The target is a chromo domain-containing protein from Herpotrichiellaceae.

Target sequence: MKQKTMQQIIPSNFIDKHKLEDFLSTTNDPSSFKVTRKLDKYHIQYFIVNGKPPRELSWEDVAMLKR

Starting nanobody, numbered sequentially along the chain: QGQLVESGGGLVQPGGSLRLSCADAGDFSIGNTHAWYRQAPGKERELVARIFKDILFGYADFVKGRFTISRDNAKSTLYLQMNSLKPEDTAMYYCARANGPGRADSAFKYWGQGTRVTVSA

In silico complex, binder last:
């Protein structure tokens, strides 16, 4: 089962949602995150899935995604 | 060396709001991470929220959208807006700074003395 752990919020400006989700999938199980856009931000809810904690975005990840 | 000073704590009824402030003599303009932590009696200190460069925000799950971390770089002040407060939010709240983009608890080397928040009927 999965348990909520932590939320990240990043600006949505110049970041494509599908590109963000694809990136998160390279470092996380797809069921361990959920991306929702609210206003000018993406809200990323993370989950622990089968005892495996998610890898949240770093500053460098966000900078790379802004293309 | 930075000196972090929290203020804005107090007694509030369930459902109420408080805004915590943290004056930091440190460097808000480049590369540091600021955070709020809390510690309730008999519990370990835990992250509440953190902010880096006003673009990367992290919130503990228990926050559930009720709190918002922000900072005013011109005033070198970190804020925590706390809404819909619950008795379980009762704790000493600490402001902290990590050099660089550190996210682990151990990265936070600079701490304030704390401000007490009590949520009680």
């Amino acid at each position: 089962m999965k348990q909520k752990t932590m939320q990240q919020i990043i600006p949505s400006n110049f970041i494509d949602k599908h590109k963000l989700e694809d990136f998160l999938s390279t470092t996380n199980d797809p069921s361990s995150f959920k991306v929702t856009r609210k206003l000018d931000k993406y809200h990323i809810q993370y989950f622990i899935v089968n005892g495996k904690p998610p890898r949240e975005l770093s500053w460098e990840d966000v900078a790379m995604l802004k293309r | 060396q930075g000196q972090l000073v929290e203020s804005g704590g107090g007694l509030v009824q369930p459902g109420g709001s408080l805004r915590l402030s943290c004056a930091d003599a440190g460097d808000f303009s480049i590369g540091n991470t600021h955070a709020w932590y809390r510690q309730a009696p008999g519990k370990e200190r835990e992250l509440v929220a953190r902010i880096f460069k006003d673009i990367l925000f992290g919130y503990a799950d228990f926050v559930k959208g009720r709190f918002t971390i922000s900072r005013d770089n011109a005033k070198s002040t970190l804020y925590l807006q706390m809404n819909s407060l619950k008795p379980e939010d009762t704790a000493m709240y600490y402001c902290a700074r990590a050099n660089g983009p550190g996210r682990a608890d151990s990265a936070f080397k600079y701490w304030g003395q704390g401000t007490r928040v009590t949520v009680s009927a």

All structures and changes in binding described here are computed predictions, not measurements.

## Candidate 1: F52H and L56R

With F52H and L56R, predicted affinity is down, and the starting design remains the running best. In the binder's CDR2, Phe52 originally rests against target Trp59, and Leu56 against target Ser58 and Trp59. The variant cannot be placed reliably on the target. More polar side chains probably suit the tryptophan ring poorly, though the effects of the two mutations cannot be separated.

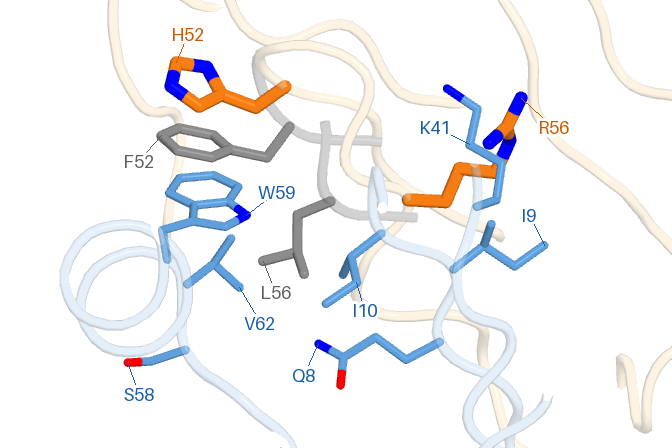
F52H and L56R near target Ser58 and Trp59, with old side chains in gray, new ones in orange and target residues in blue. Here and below, any dashes link polar atoms that lie close in one sampled model; the text counts only contacts that most of the models share.

## Candidate 2: R103Y

The R103Y variant shows essentially unchanged predicted binding and is not kept. In CDR3, Arg103 hydrogen-bonds to the backbone of target Glu56 and Leu57 and lies against Glu56 and Ser58. Tyrosine instead meets target Ser58 and Trp59, bonding to the Trp59 backbone. This looks like an even exchange.

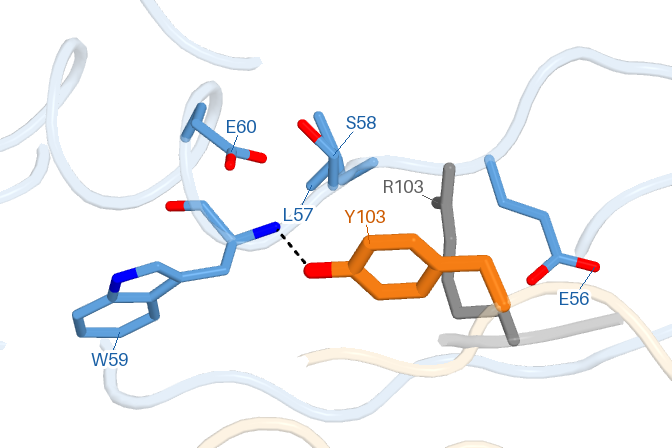
R103Y beside the target stretch from Glu56 to Glu60.

## Candidate 3: R50F and L56H

R50F with L56H likely makes a poorer binder than the running best, so both are dropped. Binder Arg50 forms a salt bridge with target Glu56 and touches Met6, while the variant has no dependable pose. Phenylalanine cannot form that bridge, and histidine puts a polar ring where binder Leu56 meets target Trp59. Either change could be responsible.

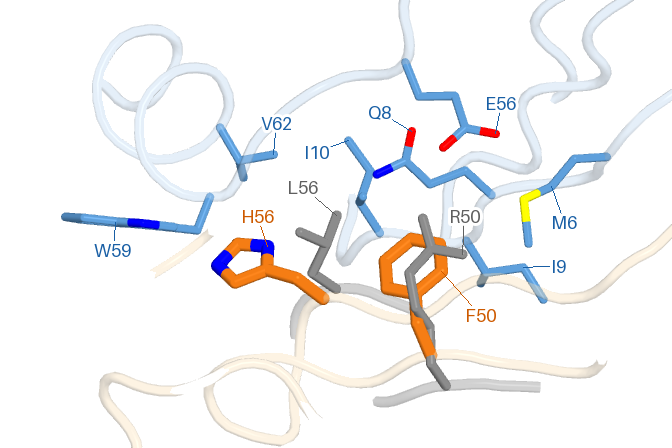
R50F and L56H with target Met6, Gln8, Glu56 and Trp59.

## Candidate 4: F52M

F52M has no appreciable predicted effect on binding, and Phe52 stays. Methionine covers target Trp59 as phenylalanine does, which suggests that a nonpolar side chain can serve here without being aromatic. Binder Arg103 loses its hydrogen bonds to the backbone of target Glu56 and Leu57 at no evident net cost.

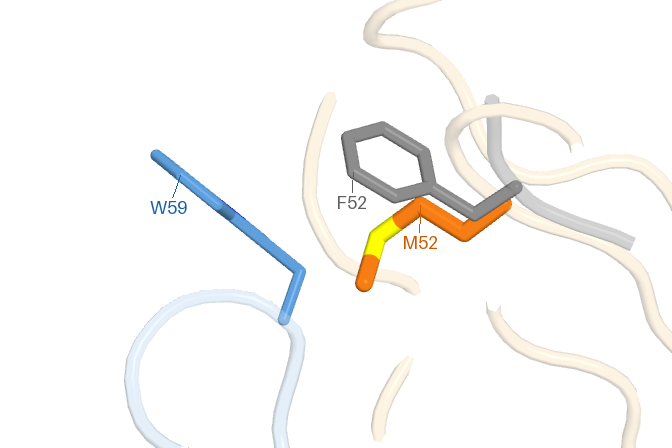
F52M next to target Trp59.

## Candidate 5: F57W

With F57W, predicted affinity is up, and this becomes the running best. Binder Phe57 lies against target Ile9 and shares a backbone hydrogen bond with it. Tryptophan keeps both interactions, and its larger ring also reaches target Ile10, Pro11 and Lys41. Covering more of these strand residues plausibly explains the gain.

Other contacts shift too. Binder Leu47 meets target Met6, binder Pro101 meets target Trp59, and binder Arg103 gains a salt bridge to target Glu60 while losing its bond to the Glu56 backbone. Binder Lys53 and Ile55 no longer press against target Trp59.

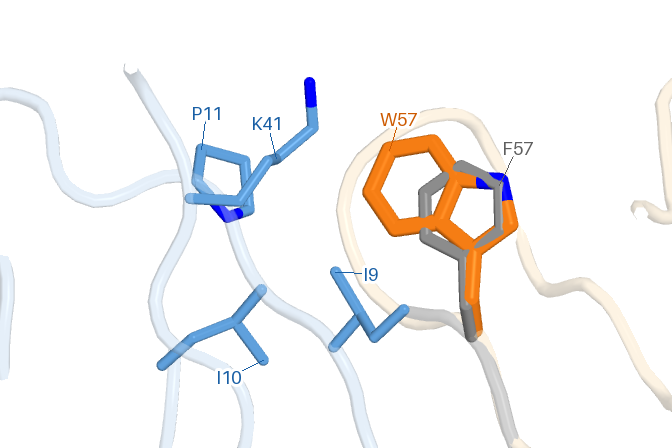
F57W with target Ile9, Ile10, Pro11 and Lys41.

## Candidate 6: L56N

The L56N variant shows greatly reduced predicted binding and is set aside. Binder Leu56 sits against target Ser58 and Trp59, and with asparagine there the complex has no convincing arrangement. The two side chains are similar in size, so the loss of nonpolar surface is the likely cause.

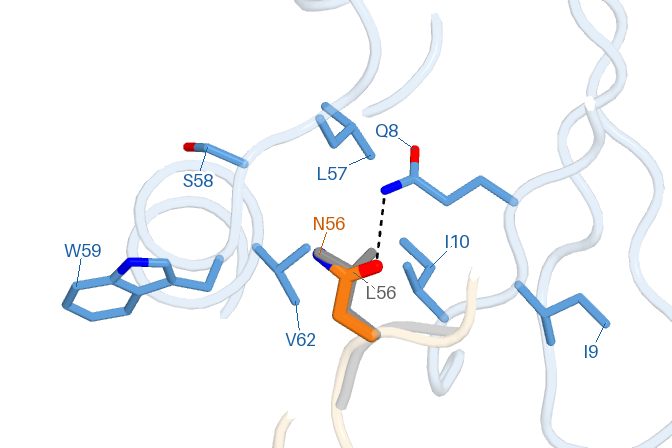
L56N among target Gln8, Ser58, Trp59 and Val62.

## Candidate 7: I55N

I55N likely gives a far poorer binder than the running best and is not kept. Binder Ile55 only grazes target Ile9, Ile10, Pro11, Trp59 and Val62, yet the variant's position on the target becomes uncertain. Such light contacts do not readily explain so large a drop, although an amide may be ill suited to these nonpolar surroundings.

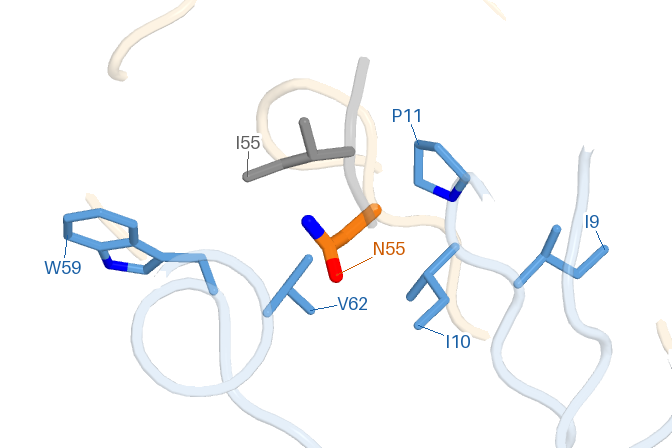
I55N laid onto the earlier design's pose, with target Ile9, Ile10, Pro11, Trp59 and Val62.

## Candidate 8: D54E

D54E is predicted to be about neutral, so Asp54 stays. Both aspartate and glutamate make only glancing contact with target Pro11. The mutation keeps the charge, and the added length finds no new partner.

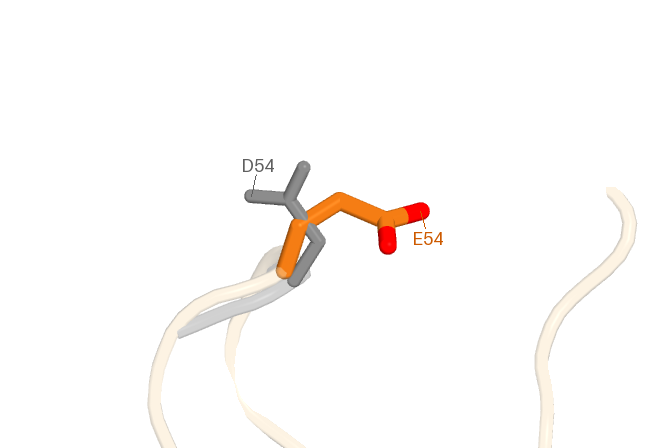
D54E, with no target residue close enough to be drawn.

## Candidate 9: L56S

With L56S, predicted affinity is sharply down, and the running best stands. No reliable bound structure emerges. Serine is small and polar, so it presumably cannot replace the hydrocarbon surface that leucine lays against target Ser58 and Trp59.

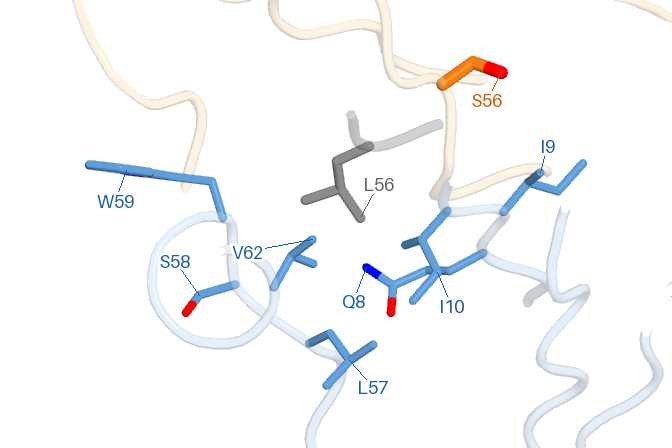
L56S laid onto the earlier design's pose, near target Gln8, Ser58 and Trp59.

## Candidate 10: L56W

The L56W variant shows much weaker predicted binding and is dropped. Tryptophan offers ample nonpolar surface for leucine's site by target Ser58 and Trp59, but this variant also lacks a trustworthy pose. Together with the asparagine and serine results, this suggests that the site selects for size and shape as well as hydrophobicity.

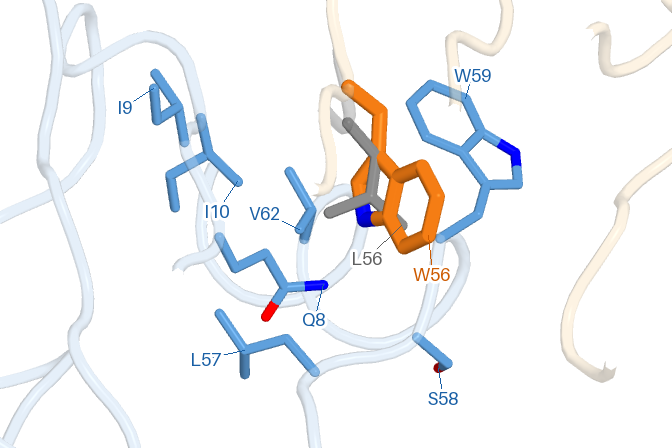
L56W among target Gln8, Ser58, Trp59 and Val62.

## Candidate 11: I55T

I55T is likely on par with the running best and is not carried forward. Threonine keeps isoleucine's light contacts and also brushes target Lys66. Binder Leu47 loses its contact with target Met6, and binder Arg103 its salt bridge to target Glu60. Threonine, like isoleucine and unlike asparagine, branches at the beta carbon, so shape may matter more than polarity at this position.

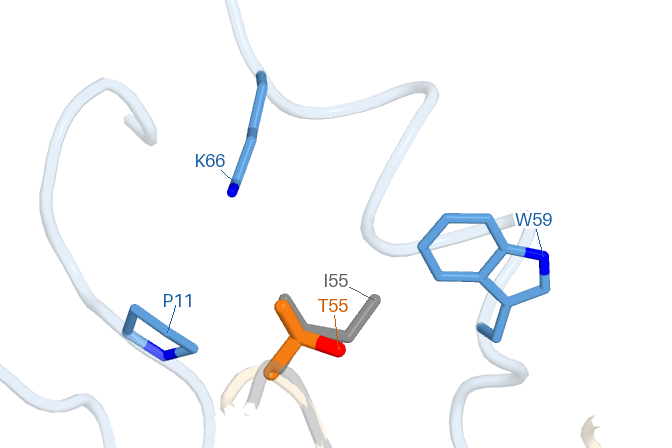
I55T with target Pro11, Trp59 and Lys66.

## Candidate 12: F52H and L56P

F52H with L56P is predicted to be strongly unfavorable, and neither is kept. Both original binder residues contact target Trp59, and the variant cannot be positioned with confidence. Proline removes leucine's reach and may distort the CDR2 backbone. Losing Leu56 could be enough, given the single mutations there, but the share due to His52 is unknown.

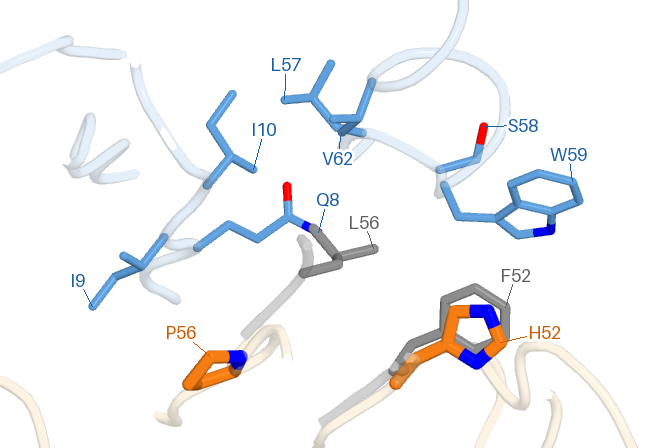
F52H and L56P laid onto the earlier design's pose, near target Ser58, Trp59 and Val62.

## Candidate 13: R50Y and P101G

With R50Y and P101G, predicted affinity is up by a large margin, and both join F57W in the running best. Binder position 50 exchanges a salt bridge with target Glu56 for a hydrogen bond to target Gln8. In CDR3, Gly101 only skims target Trp59, where proline made firmer contact. Binder Arg103 gains a hydrogen bond to the backbone of target Leu57 and loses its salt bridge to Glu60.

The tyrosine hydroxyl is a natural partner for a glutamine amide, and glycine may let CDR3 settle differently. Neither mutation is tested alone, so the gain belongs to the pair.

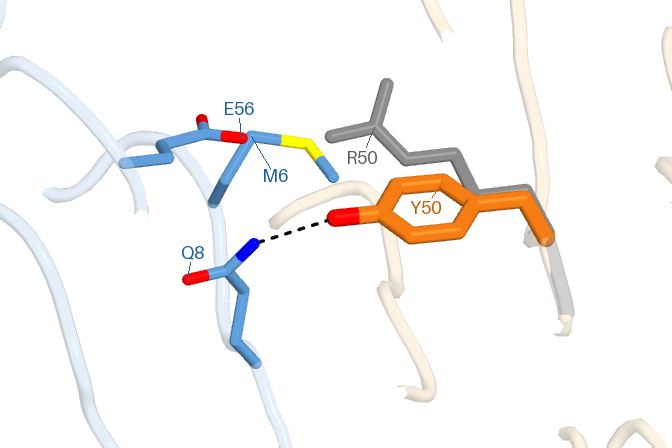
R50Y with target Met6, Gln8 and Glu56.

## Candidate 14: G58Y

The G58Y variant shows greatly reduced predicted binding, so Gly58 stays. The glycine lightly contacts target Met6, Gln7 and Gln8, whereas tyrosine presses against Met6 and Glu56. Binder Tyr50 gains a hydrogen bond to target Glu56, and binder Arg103 a contact with target Ser58.

However, the backbone hydrogen bond between binder Asp61 and target Thr5 disappears, as does the bond from binder Arg103 to target Leu57. The bulky ring may disturb the backbone pairing at a cost that the added contacts cannot repay.

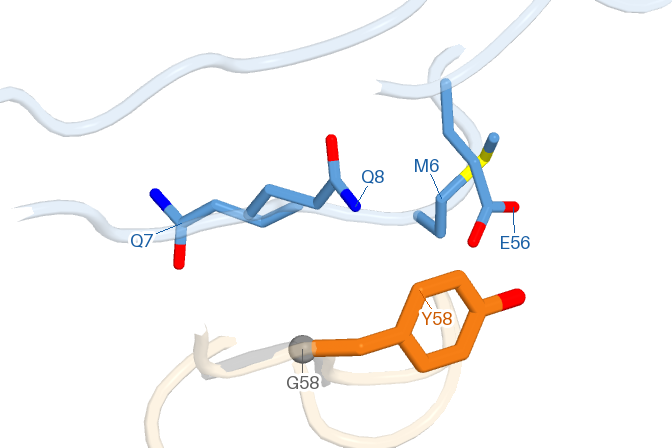
G58Y with target Met6, Gln7, Gln8 and Glu56.

## Candidate 15: G101M

G101M likely makes a poorer binder than the running best and is set aside. Methionine engages target Trp59 more fully than glycine does, but binder Leu56 loses its hold on target Ser58 and Trp59, and binder Arg103 its bond to target Leu57. The new contact seems to displace more valuable ones.

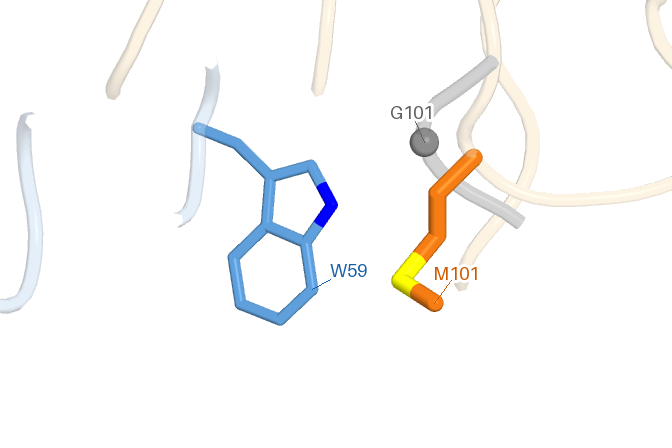
G101M next to target Trp59.

## Candidate 16: W57F

W57F is predicted to be strongly unfavorable, and Trp57 stays. Phenylalanine retains the backbone bond and side-chain contact with target Ile9 but gives up Ile10, Pro11 and Lys41. Closer contact between binder Ile55 and target Pro11 does not compensate. This reversion supports the idea that the larger ring's reach matters, including with Tyr50 and Gly101 present.

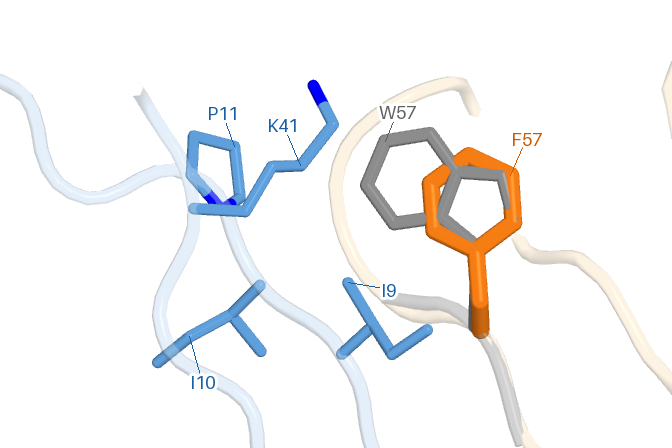
W57F with target Ile9, Ile10, Pro11 and Lys41.

## Candidate 17: R103Q

With R103Q, predicted affinity is up, and the mutation enters the running best. Glutamine hydrogen-bonds to the backbone of target Leu57 just as arginine does, while binder Trp57 loses its contact with target Ile10. The contacts do not explain the gain. A shorter, neutral side chain may simply make the same bond at a lower cost in flexibility and desolvation.

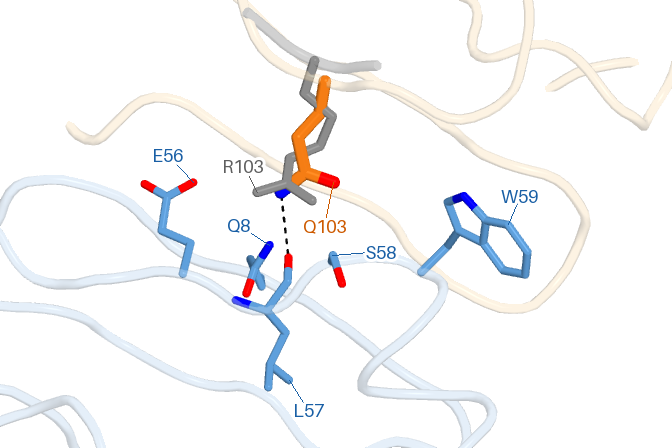
R103Q with target Gln8 and the stretch from Glu56 to Trp59.

## Candidate 18: G58T

The G58T variant shows about the same predicted binding and is not kept. Where glycine makes only slight contact, threonine lies against target Gln8 and hydrogen-bonds to it, but binder Tyr50 loses its own bond to that residue. Binder Gln103 adds contact with target Ser58 and a bond to the Trp59 backbone. Threonine appears small enough to fit, but largely swaps one partner of Gln8 for another.

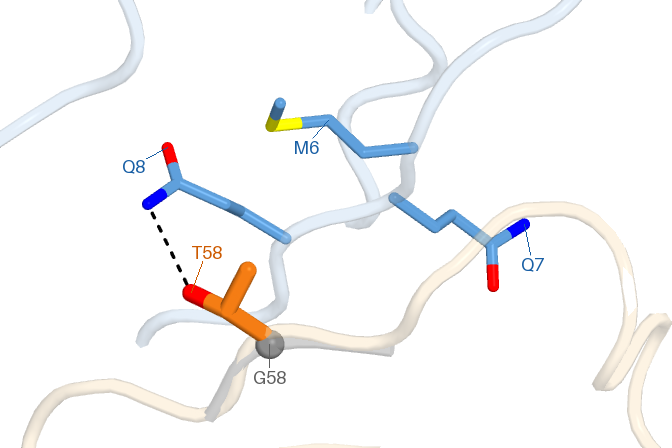
G58T with target Met6, Gln7 and Gln8.

## Final design

The best design overall is candidate 17, which carries R50Y, F57W, P101G and R103Q. It is predicted to bind far better than the starting design, and its interface is modelled with confidence.

Final sequence: QGQLVESGGGLVQPGGSLRLSCADAGDFSIGNTHAWYRQAPGKERELVAYIFKDILWGYADFVKGRFTISRDNAKSTLYLQMNSLKPEDTAMYYCARANGGGQADSAFKYWGQGTRVTVSA

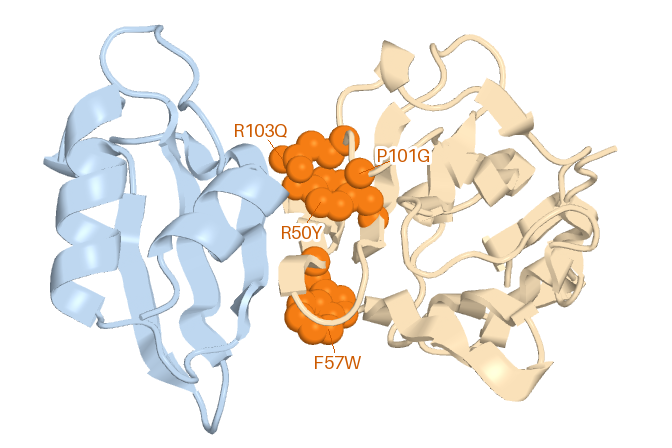
The whole final complex, with the target in pale blue, the binder in pale orange and side chains that differ from the start as orange spheres.

## What this target wants from a binder

The predictions favor a binder that pairs its backbone with the target's N-terminal strand: binder Trp57 with target Ile9, Tyr59 with Gln7, and framework Asp61 with Thr5. Tryptophan is clearly preferred to phenylalanine at binder position 57, probably because it also covers target Pro11 and Lys41. Position 58 is best kept small, as glycine or threonine.

Around target Trp59, the predictions favor well-fitted nonpolar side chains. Binder Leu56, which ends up against target Gln8, Ser58 and Trp59, tolerates none of the replacements tried. Binder position 52 accepts phenylalanine or methionine, and position 55 beta-branched isoleucine or threonine.

The favored polar contacts come from neutral side chains: binder Gln103 to the backbone of target Leu57, and binder Tyr50, introduced together with Gly101, to target Gln8. In the binder, the predictions argue against replacing Leu56, putting asparagine at 55, a bulky ring at 58 or methionine at 101. The last two add contacts of their own but sacrifice existing ones, and predicted binding falls.